The target is a bacterial plasmid stabilization system protein.

Target sequence: MRLSFTNRFVKAYKKLPRQIREATDKQLGLLLSDPNHPSLNMKKMQGVPDIWEARVTKSYRFTFQIDDEVYTLRNIGPHDILEKP

Starting nanobody, numbered sequentially along its chain: EVQLVESGGGVVQPGRSLRLSCAASGFFLILYSMHWVRQAPGKGLEWIGNIVYDGSTNYNPSLKSLVTISRDDSTNTLYLQMNSLRAEDTAIYYCARDESPDNPGPDGGYDYWGKGTLVTVSS

Folding the sequences together gives this model.
Amino acid sequence: MRLSFTNRFVKAYKKLPRQIREATDKQLGLLLSDPNHPSLNMKKMQGVPDIWEARVTKSYRFTFQIDDEVYTLRNIGPHDILEKP
Amino acid sequence: EVQLVESGGGVVQPGRSLRLSCAASGFFLILYSMHWVRQAPGKGLEWIGNIVYDGSTNYNPSLKSLVTISRDDSTNTLYLQMNSLRAEDTAIYYCARDESPDNPGPDGGYDYWGKGTLVTVSS
Repeated sequence: MRLSFTNRFVKAYKKLPRQIREATDKQLGLLLSDPNHPSLNMKKMQGVPDIWEARVTKSYRFTFQIDDEVYTLRNIGPHDILEKP
Repeated sequence: EVQLVESGGGVVQPGRSLRLSCAASGFFLILYSMHWVRQAPGKGLEWIGNIVYDGSTNYNPSLKSLVTISRDDSTNTLYLQMNSLRAEDTAIYYCARDESPDNPGPDGGYDYWGKGTLVTVSS
């Protein structure tokens, strides 16, 4: 598996507080090495086709798609990003 | 646990080319501006150039025709290609991470550095 970064994800990432960026880097590493790790709390979203969410911290989430061997990262931010994944 | 590890240095004859590598762990290179910087014996730091998140590169004008920066996102590795090496290119070469993903210039805060790799250009 590998990561693909959308422009939307990168723009949202650079606006994050430094501590949240560091936590995101750790969680992206886990997504690649151990996608079943409990801290990811990875879930397929309902109501949208083929979009997944995962946890960064208590308040922060990221969204992605899975195609073949690629995780395509879509958005990251506070929990309310799940309204526009 | 962010780490940057430079490699590929060594003794090389004038006029030859050399490619340096910088292996990154604990973060993804594509999310940051990454810089190459060098320090010749007894001199200050000299910025060589960078690569920004979108793959665009910026170079020190005095070195622009001699160097190329690239990265391989699949291996999370940054490269510096140097051509037509001269004795004045003898230096310790460092890769460094900018805290900003889109800084196109030499300024800003470099929050992580490698330990460097020595290049000696000698006949």

Every structure and binding outcome here is a computed prediction rather than a measurement.

## Y53V

How does predicted binding shift, if at all, with the binder substitution Y53V? It hardly shifts. Y53, in CDR2, rests against target V10, and the smaller valine keeps that contact, so the aromatic ring seems dispensable. The starting design remains the reference, the best design so far, from which each mutant is made and against which it is judged.

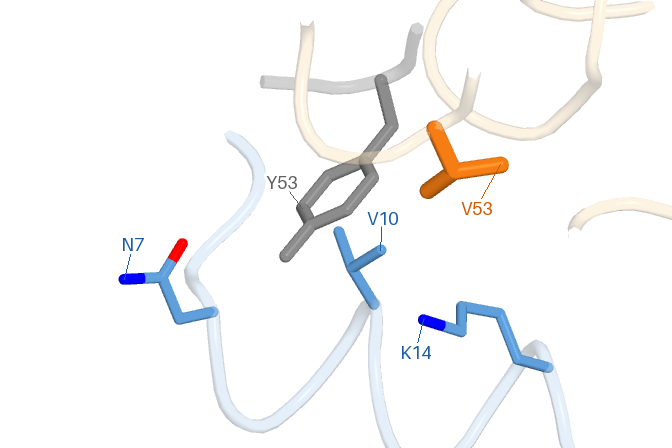
Y53V, with the old side chain in gray, the new one in orange, and target N7, V10 and K14 in blue. Each close-up shows one of several predicted models, with close polar atoms joined by dashes; some don't hold up in repeat predictions, and the text doesn't count them.

## R97L

Is R97L expected to help, or is it a liability? It is a severe liability in the prediction. Leucine removes a positive CDR3 charge near target R18, which might seem to relieve repulsion, yet no reliable bound arrangement emerges. The binder's arginine may instead matter for supporting its loop.

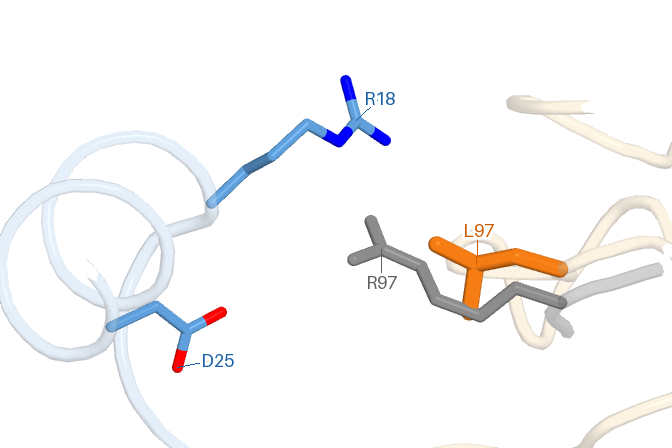
R97L with target R18 and D25.

## Y53D

With Y53D, is modelled binding increased, decreased or unchanged? Essentially unchanged. Aspartate preserves the contact with target V10 and adds a salt bridge to target K14. The cost of drawing charged groups away from water may offset their attraction.

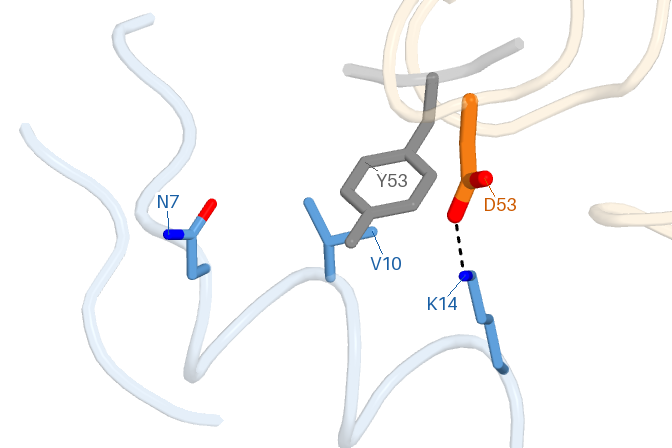
Y53D with target N7, V10 and K14.

## L31V

Does L31V leave predicted binding intact? No, it impairs it greatly. L31, in CDR1, nestles against target F5 and Y13, whereas the valine mutant cannot be placed with confidence. Shorter and branched nearer the backbone, valine probably fits those aromatic rings poorly.

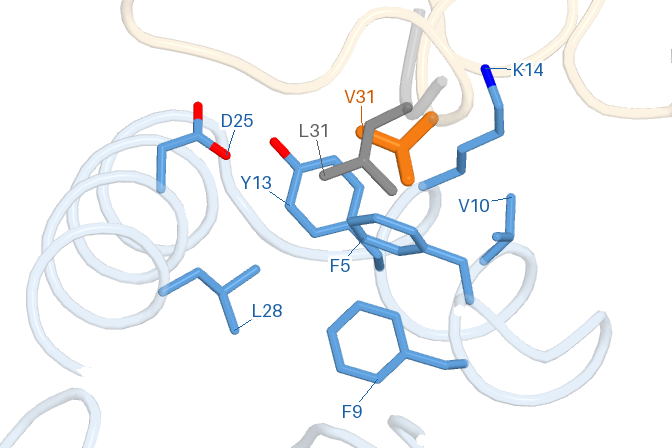
L31V among target residues including F5, F9, V10 and Y13.

## Y32R

How would you characterise the effect of Y32R? Very favourable: computed binding improves greatly. In CDR1, Y32 lies against target Y13 and hydrogen-bonds to target Y13 and D25. Arginine gives up these contacts and sits near the like charge of target R21. Elsewhere, binder L31 gains contact with target V10, while binder D111 loosens from target R18.

These contacts do not readily explain the gain. Attraction to the acidic target D25 is conceivable, though no steady salt bridge appears. This mutant becomes the reference.

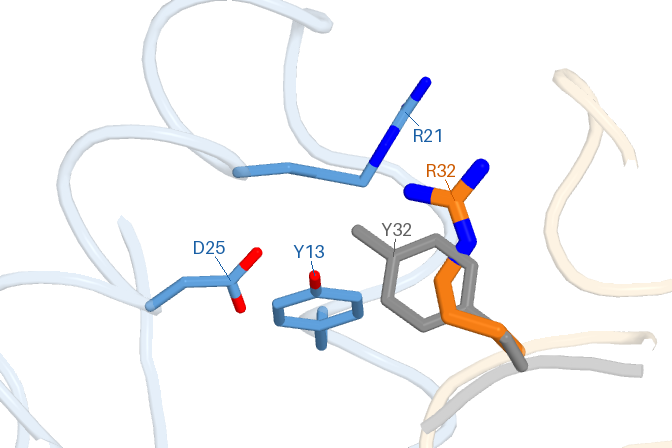
Y32R with target Y13, R21 and D25.

## F28E

In which direction, if any, does F28E move predicted binding? Steeply downward. F28, in CDR1, occupies a hydrophobic patch formed by strand residues L3 and F5 and helix residues L28 and L32 of the target. Glutamate yields no trustworthy complex, probably because a charge suits this oily surface badly.

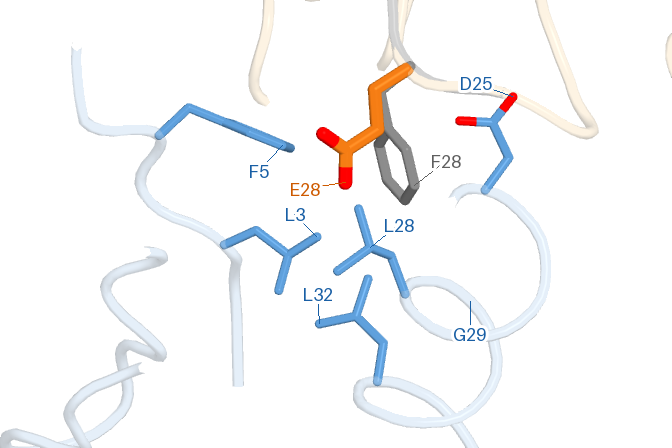
F28E laid onto the reference pose, with target residues including L3, F5, L28 and L32.

## S100D

Does modelled binding shift with S100D? Not appreciably. Neither serine nor aspartate at this CDR3 position keeps a lasting contact with the target, so the added charge has no evident partner.

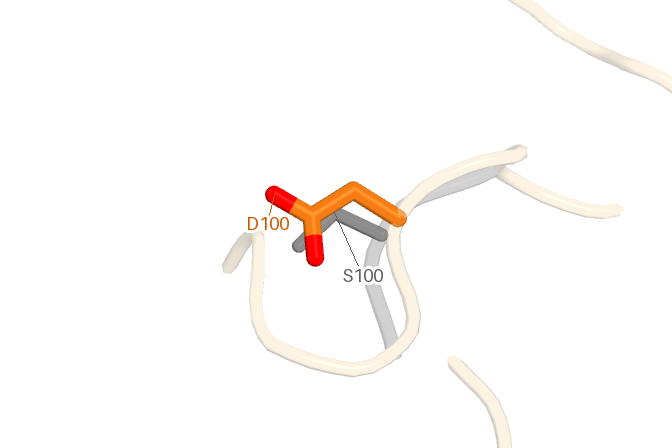
S100D, with no target residue near enough to draw.

## F27H

Does F27H improve predicted binding, or is it a liability? It is a major liability. Both phenylalanine and histidine at this CDR1 position lean on target D25, so the contacts leave the loss unexplained. The more hydrophobic ring may help hold the loop in shape.

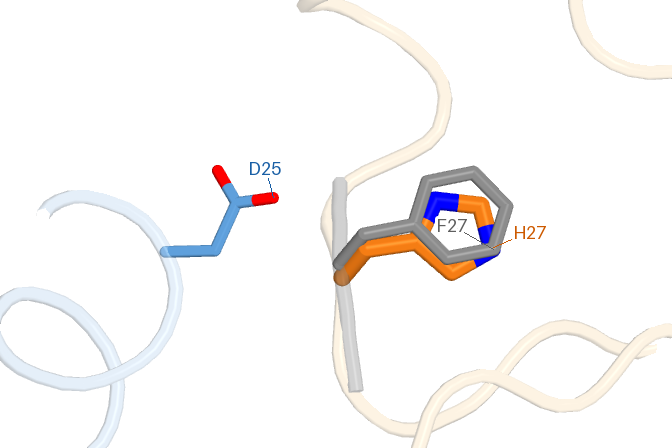
F27H beside target D25.

## L31Y

Would you class computed binding with L31Y as increased, decreased or unchanged? Sharply decreased. In the reference, L31 meets target F5, V10 and Y13, but with tyrosine the binder's placement becomes uncertain. Since smaller valine also fares badly, this site appears to select for size and shape.

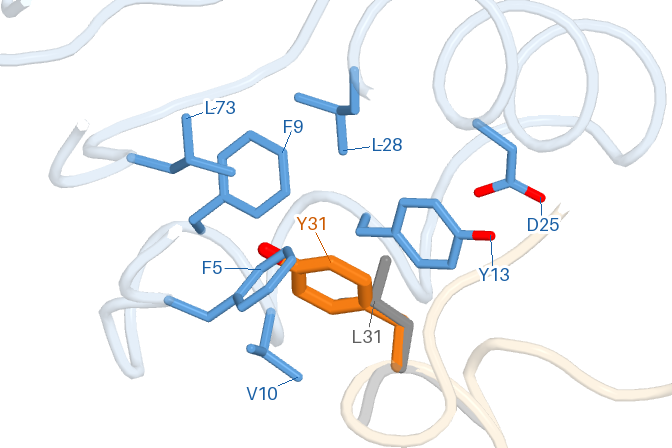
L31Y laid onto the reference pose, with target residues including F5, F9, V10 and Y13.

## Y53F

Does predicted binding survive Y53F? Yes, essentially untouched. In the current reference, Y53 contacts target V10 and K14 and hydrogen-bonds to the lysine. Phenylalanine still touches both but loses the bond, suggesting that the hydroxyl contributes little.

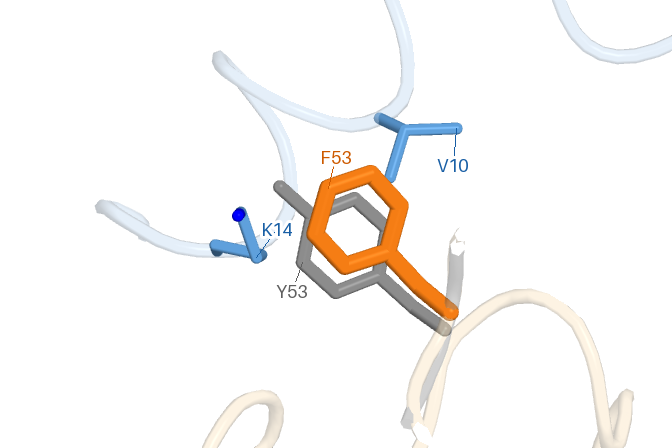
Y53F with target V10 and K14.

## D111Y

What sort of effect does D111Y have? An unfavourable one: modelled binding suffers. D111, in CDR3, only grazes target R18, and tyrosine finds no lasting partner. Binder D102 also stops packing against target K14, although binder L31 gains target F9. A negative charge may be useful near this basic part of the target even without close contact.

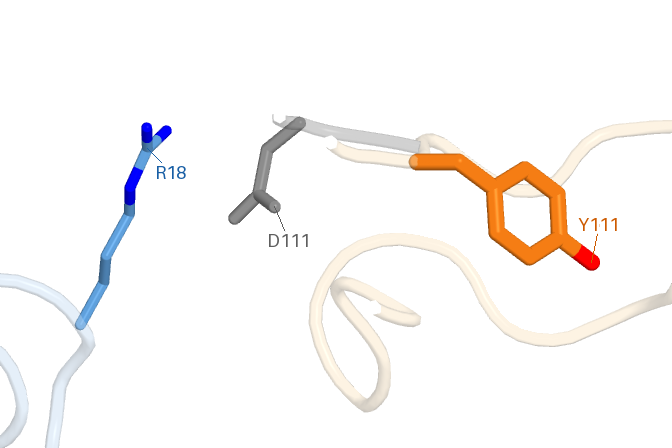
D111Y with target R18.

## D102E

Which way, if either, does D102E move predicted binding? Neither way to speak of. Both acids at this CDR3 position lie against target K14 and form a salt bridge with it, the flexible lysine presumably accommodating the extra length. Binder L31 picks up target F9 without evident benefit.

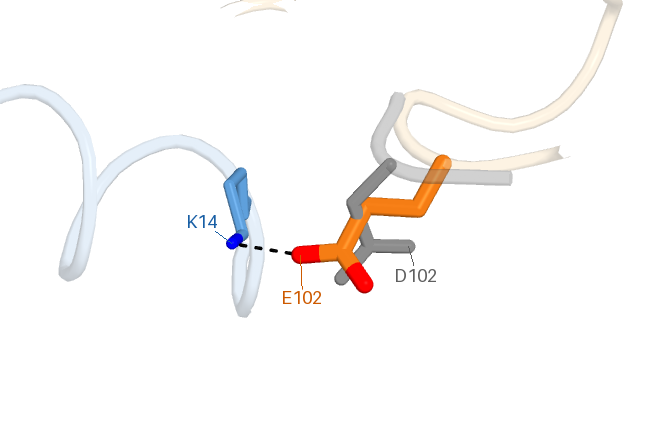
D102E with target K14.

## E99N

Can you tell how computed binding shifts, if at all, with E99N? It stays about level. E99, in CDR3, brushes target R18 and R21, while asparagine brushes only R21, and binder L31 again reaches target F9. Such glancing contacts seem to make little use of glutamate's charge.

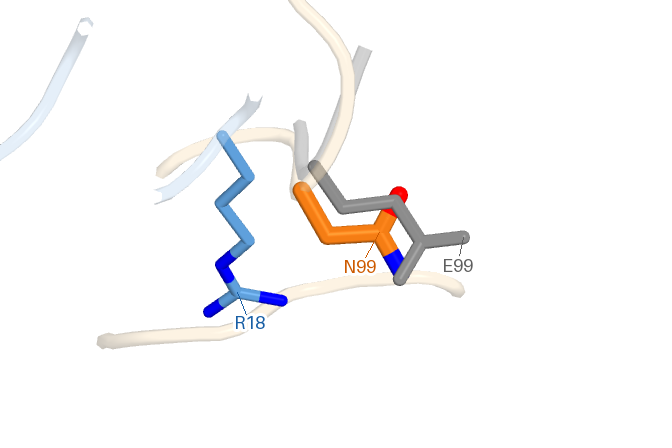
E99N with target R18.

## F27R

Is F27R an asset or a liability for predicted binding? A liability. F27 touches target D25, but arginine holds no steady contact, and the binder repositions. Binder R32 gains a hydrogen bond to target Y13 and a salt bridge to target D25, while binder L31 trades target V10 for target L28. Binder F28 loses target F5, and this disturbed packing may outweigh the new polar bonds.

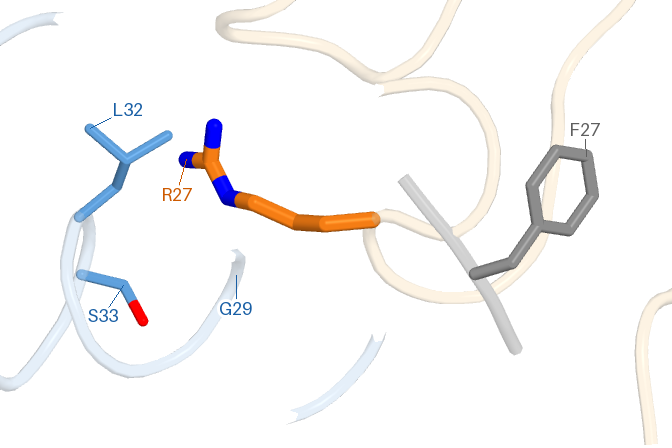
F27R, with the old binder laid onto the new pose, and target G29, L32 and S33.

## G105S

Is expected binding higher, lower or unchanged with G105S? About unchanged. This CDR3 position makes no persistent target contact as glycine or serine, and the loop apparently tolerates a small side chain. Binder L31 exchanges target V10 for target F9.

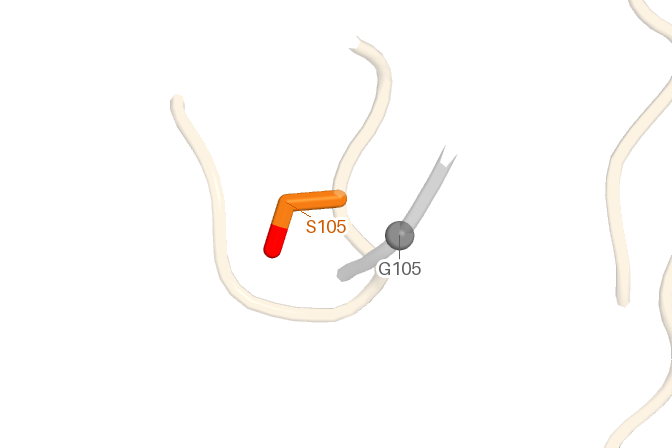
G105S, with no target residue within drawing range.

## N58A

Does N58A leave modelled binding intact? Yes, and it improves it. Neither asparagine nor alanine at this CDR2 position steadily touches the target, and binder L31 loses contact with target V10. The contacts offer no explanation, though an indirect effect on loop shape is possible. N58A joins Y32R in the reference.

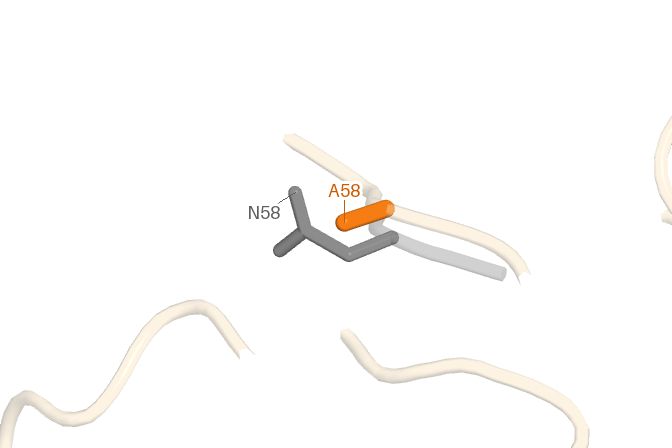
N58A, with no target residue close enough to show.

## Y53S

How would you describe the effect of Y53S? Favourable: predicted binding improves. In this reference, Y53 rests on target N7 and V10 and hydrogen-bonds to N7. Serine instead hydrogen-bonds to target K14, while binder L31 regains target V10 and binder D102 recovers its salt bridge to K14.

Gaining or losing a bond to that lysine made little difference in Y53D and Y53F, so the bond alone is an unlikely cause. Serine's small size may let neighbouring contacts settle, at least alongside the binder's R32 and A58. Y53S is carried into the reference.

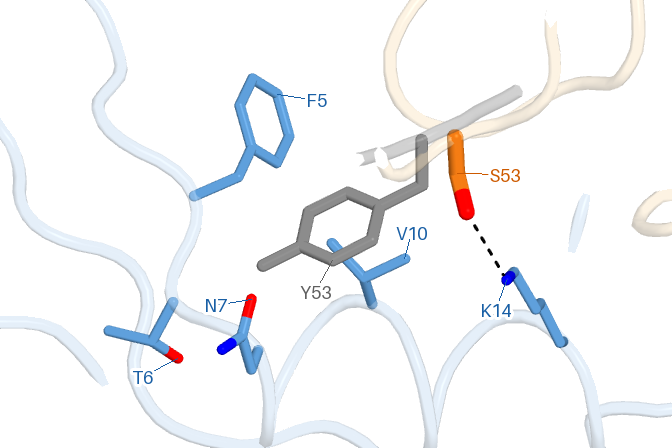
Y53S with target F5, T6, N7, V10 and K14.

## L29A

What direction, if any, does computed binding take with L29A? There is no clear change. Although its CDR1 neighbours touch the target, neither leucine nor alanine here does so consistently, which may be why trimming the side chain costs little.

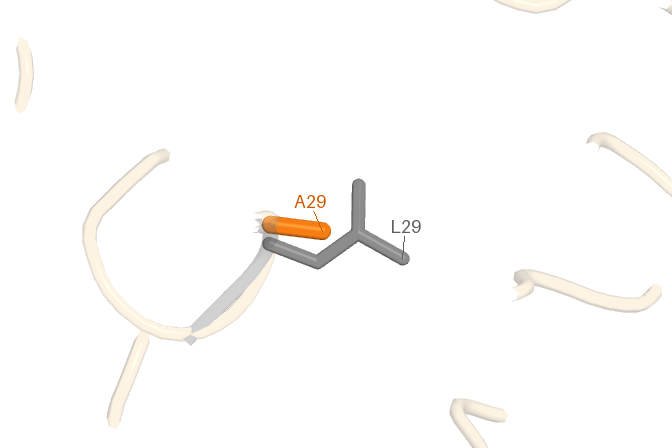
L29A, with no target residue near enough to appear.

## F28I

How does predicted binding shift, if at all, with F28I? It falls a long way. F28 spans target L3, F5, L28 and L32, whereas isoleucine gives no dependable bound structure. Taken with F28E, this suggests that the patch needs a broad, flat ring as well as hydrophobicity.

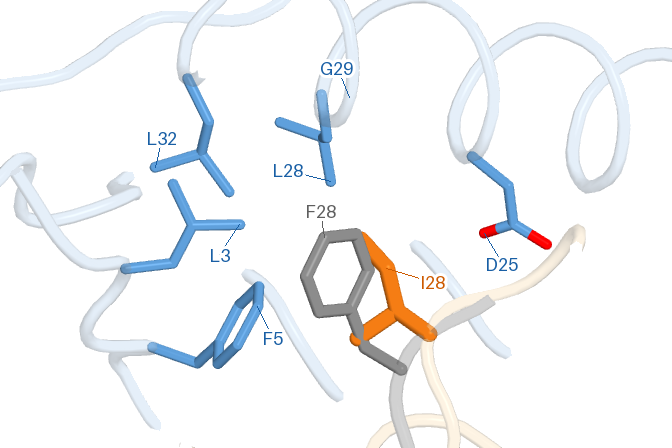
F28I among target residues including L3, F5, L28 and L32.

## What the target wants

The best design overall carries Y32R, Y53S and N58A. It is predicted to bind far better than the start, with a confidently modelled interface.

Final sequence: EVQLVESGGGVVQPGRSLRLSCAASGFFLILRSMHWVRQAPGKGLEWIGNIVSDGSTAYNPSLKSLVTISRDDSTNTLYLQMNSLRAEDTAIYYCARDESPDNPGPDGGYDYWGKGTLVTVSS

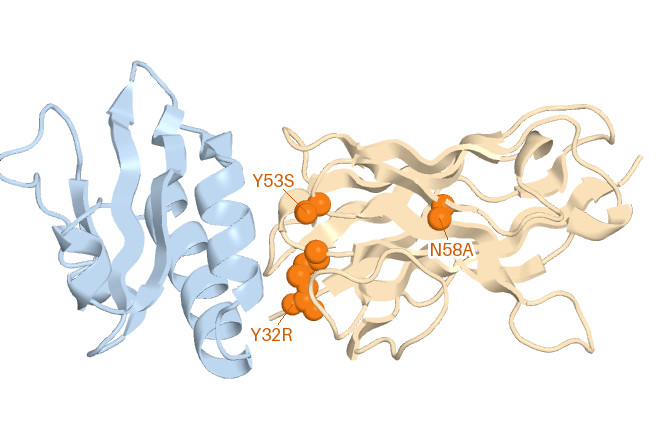
The whole final complex, with the target in pale blue, the binder in pale orange and the side chains changed from the start as orange spheres.

The predictions favour a closely fitted hydrophobic core in CDR1. Binder F28 covers target L3, F5, L28 and L32, binder I30 touches target F5, and binder L31 meets target F5, F9, V10 and Y13. Phenylalanine at binder position 28 and leucine at 31 far outperform the alternatives tried, while position 30 is untested.

Beside this core, target K14 takes polar partners: a hydrogen bond from binder S53 and a salt bridge from binder position 102, where either acid serves. Binder P101 rests against target K14 and R21. The predictions also prefer the binder's F27, R32, A58, R97 and D111, although direct contacts explain these preferences poorly.

They argue against charging or reshaping binder F28, resizing binder L31, and removing a charge merely because it looks repulsive or idle. Nor is an extra salt bridge enough to raise predicted binding, particularly when the hydrophobic packing is disturbed along the way.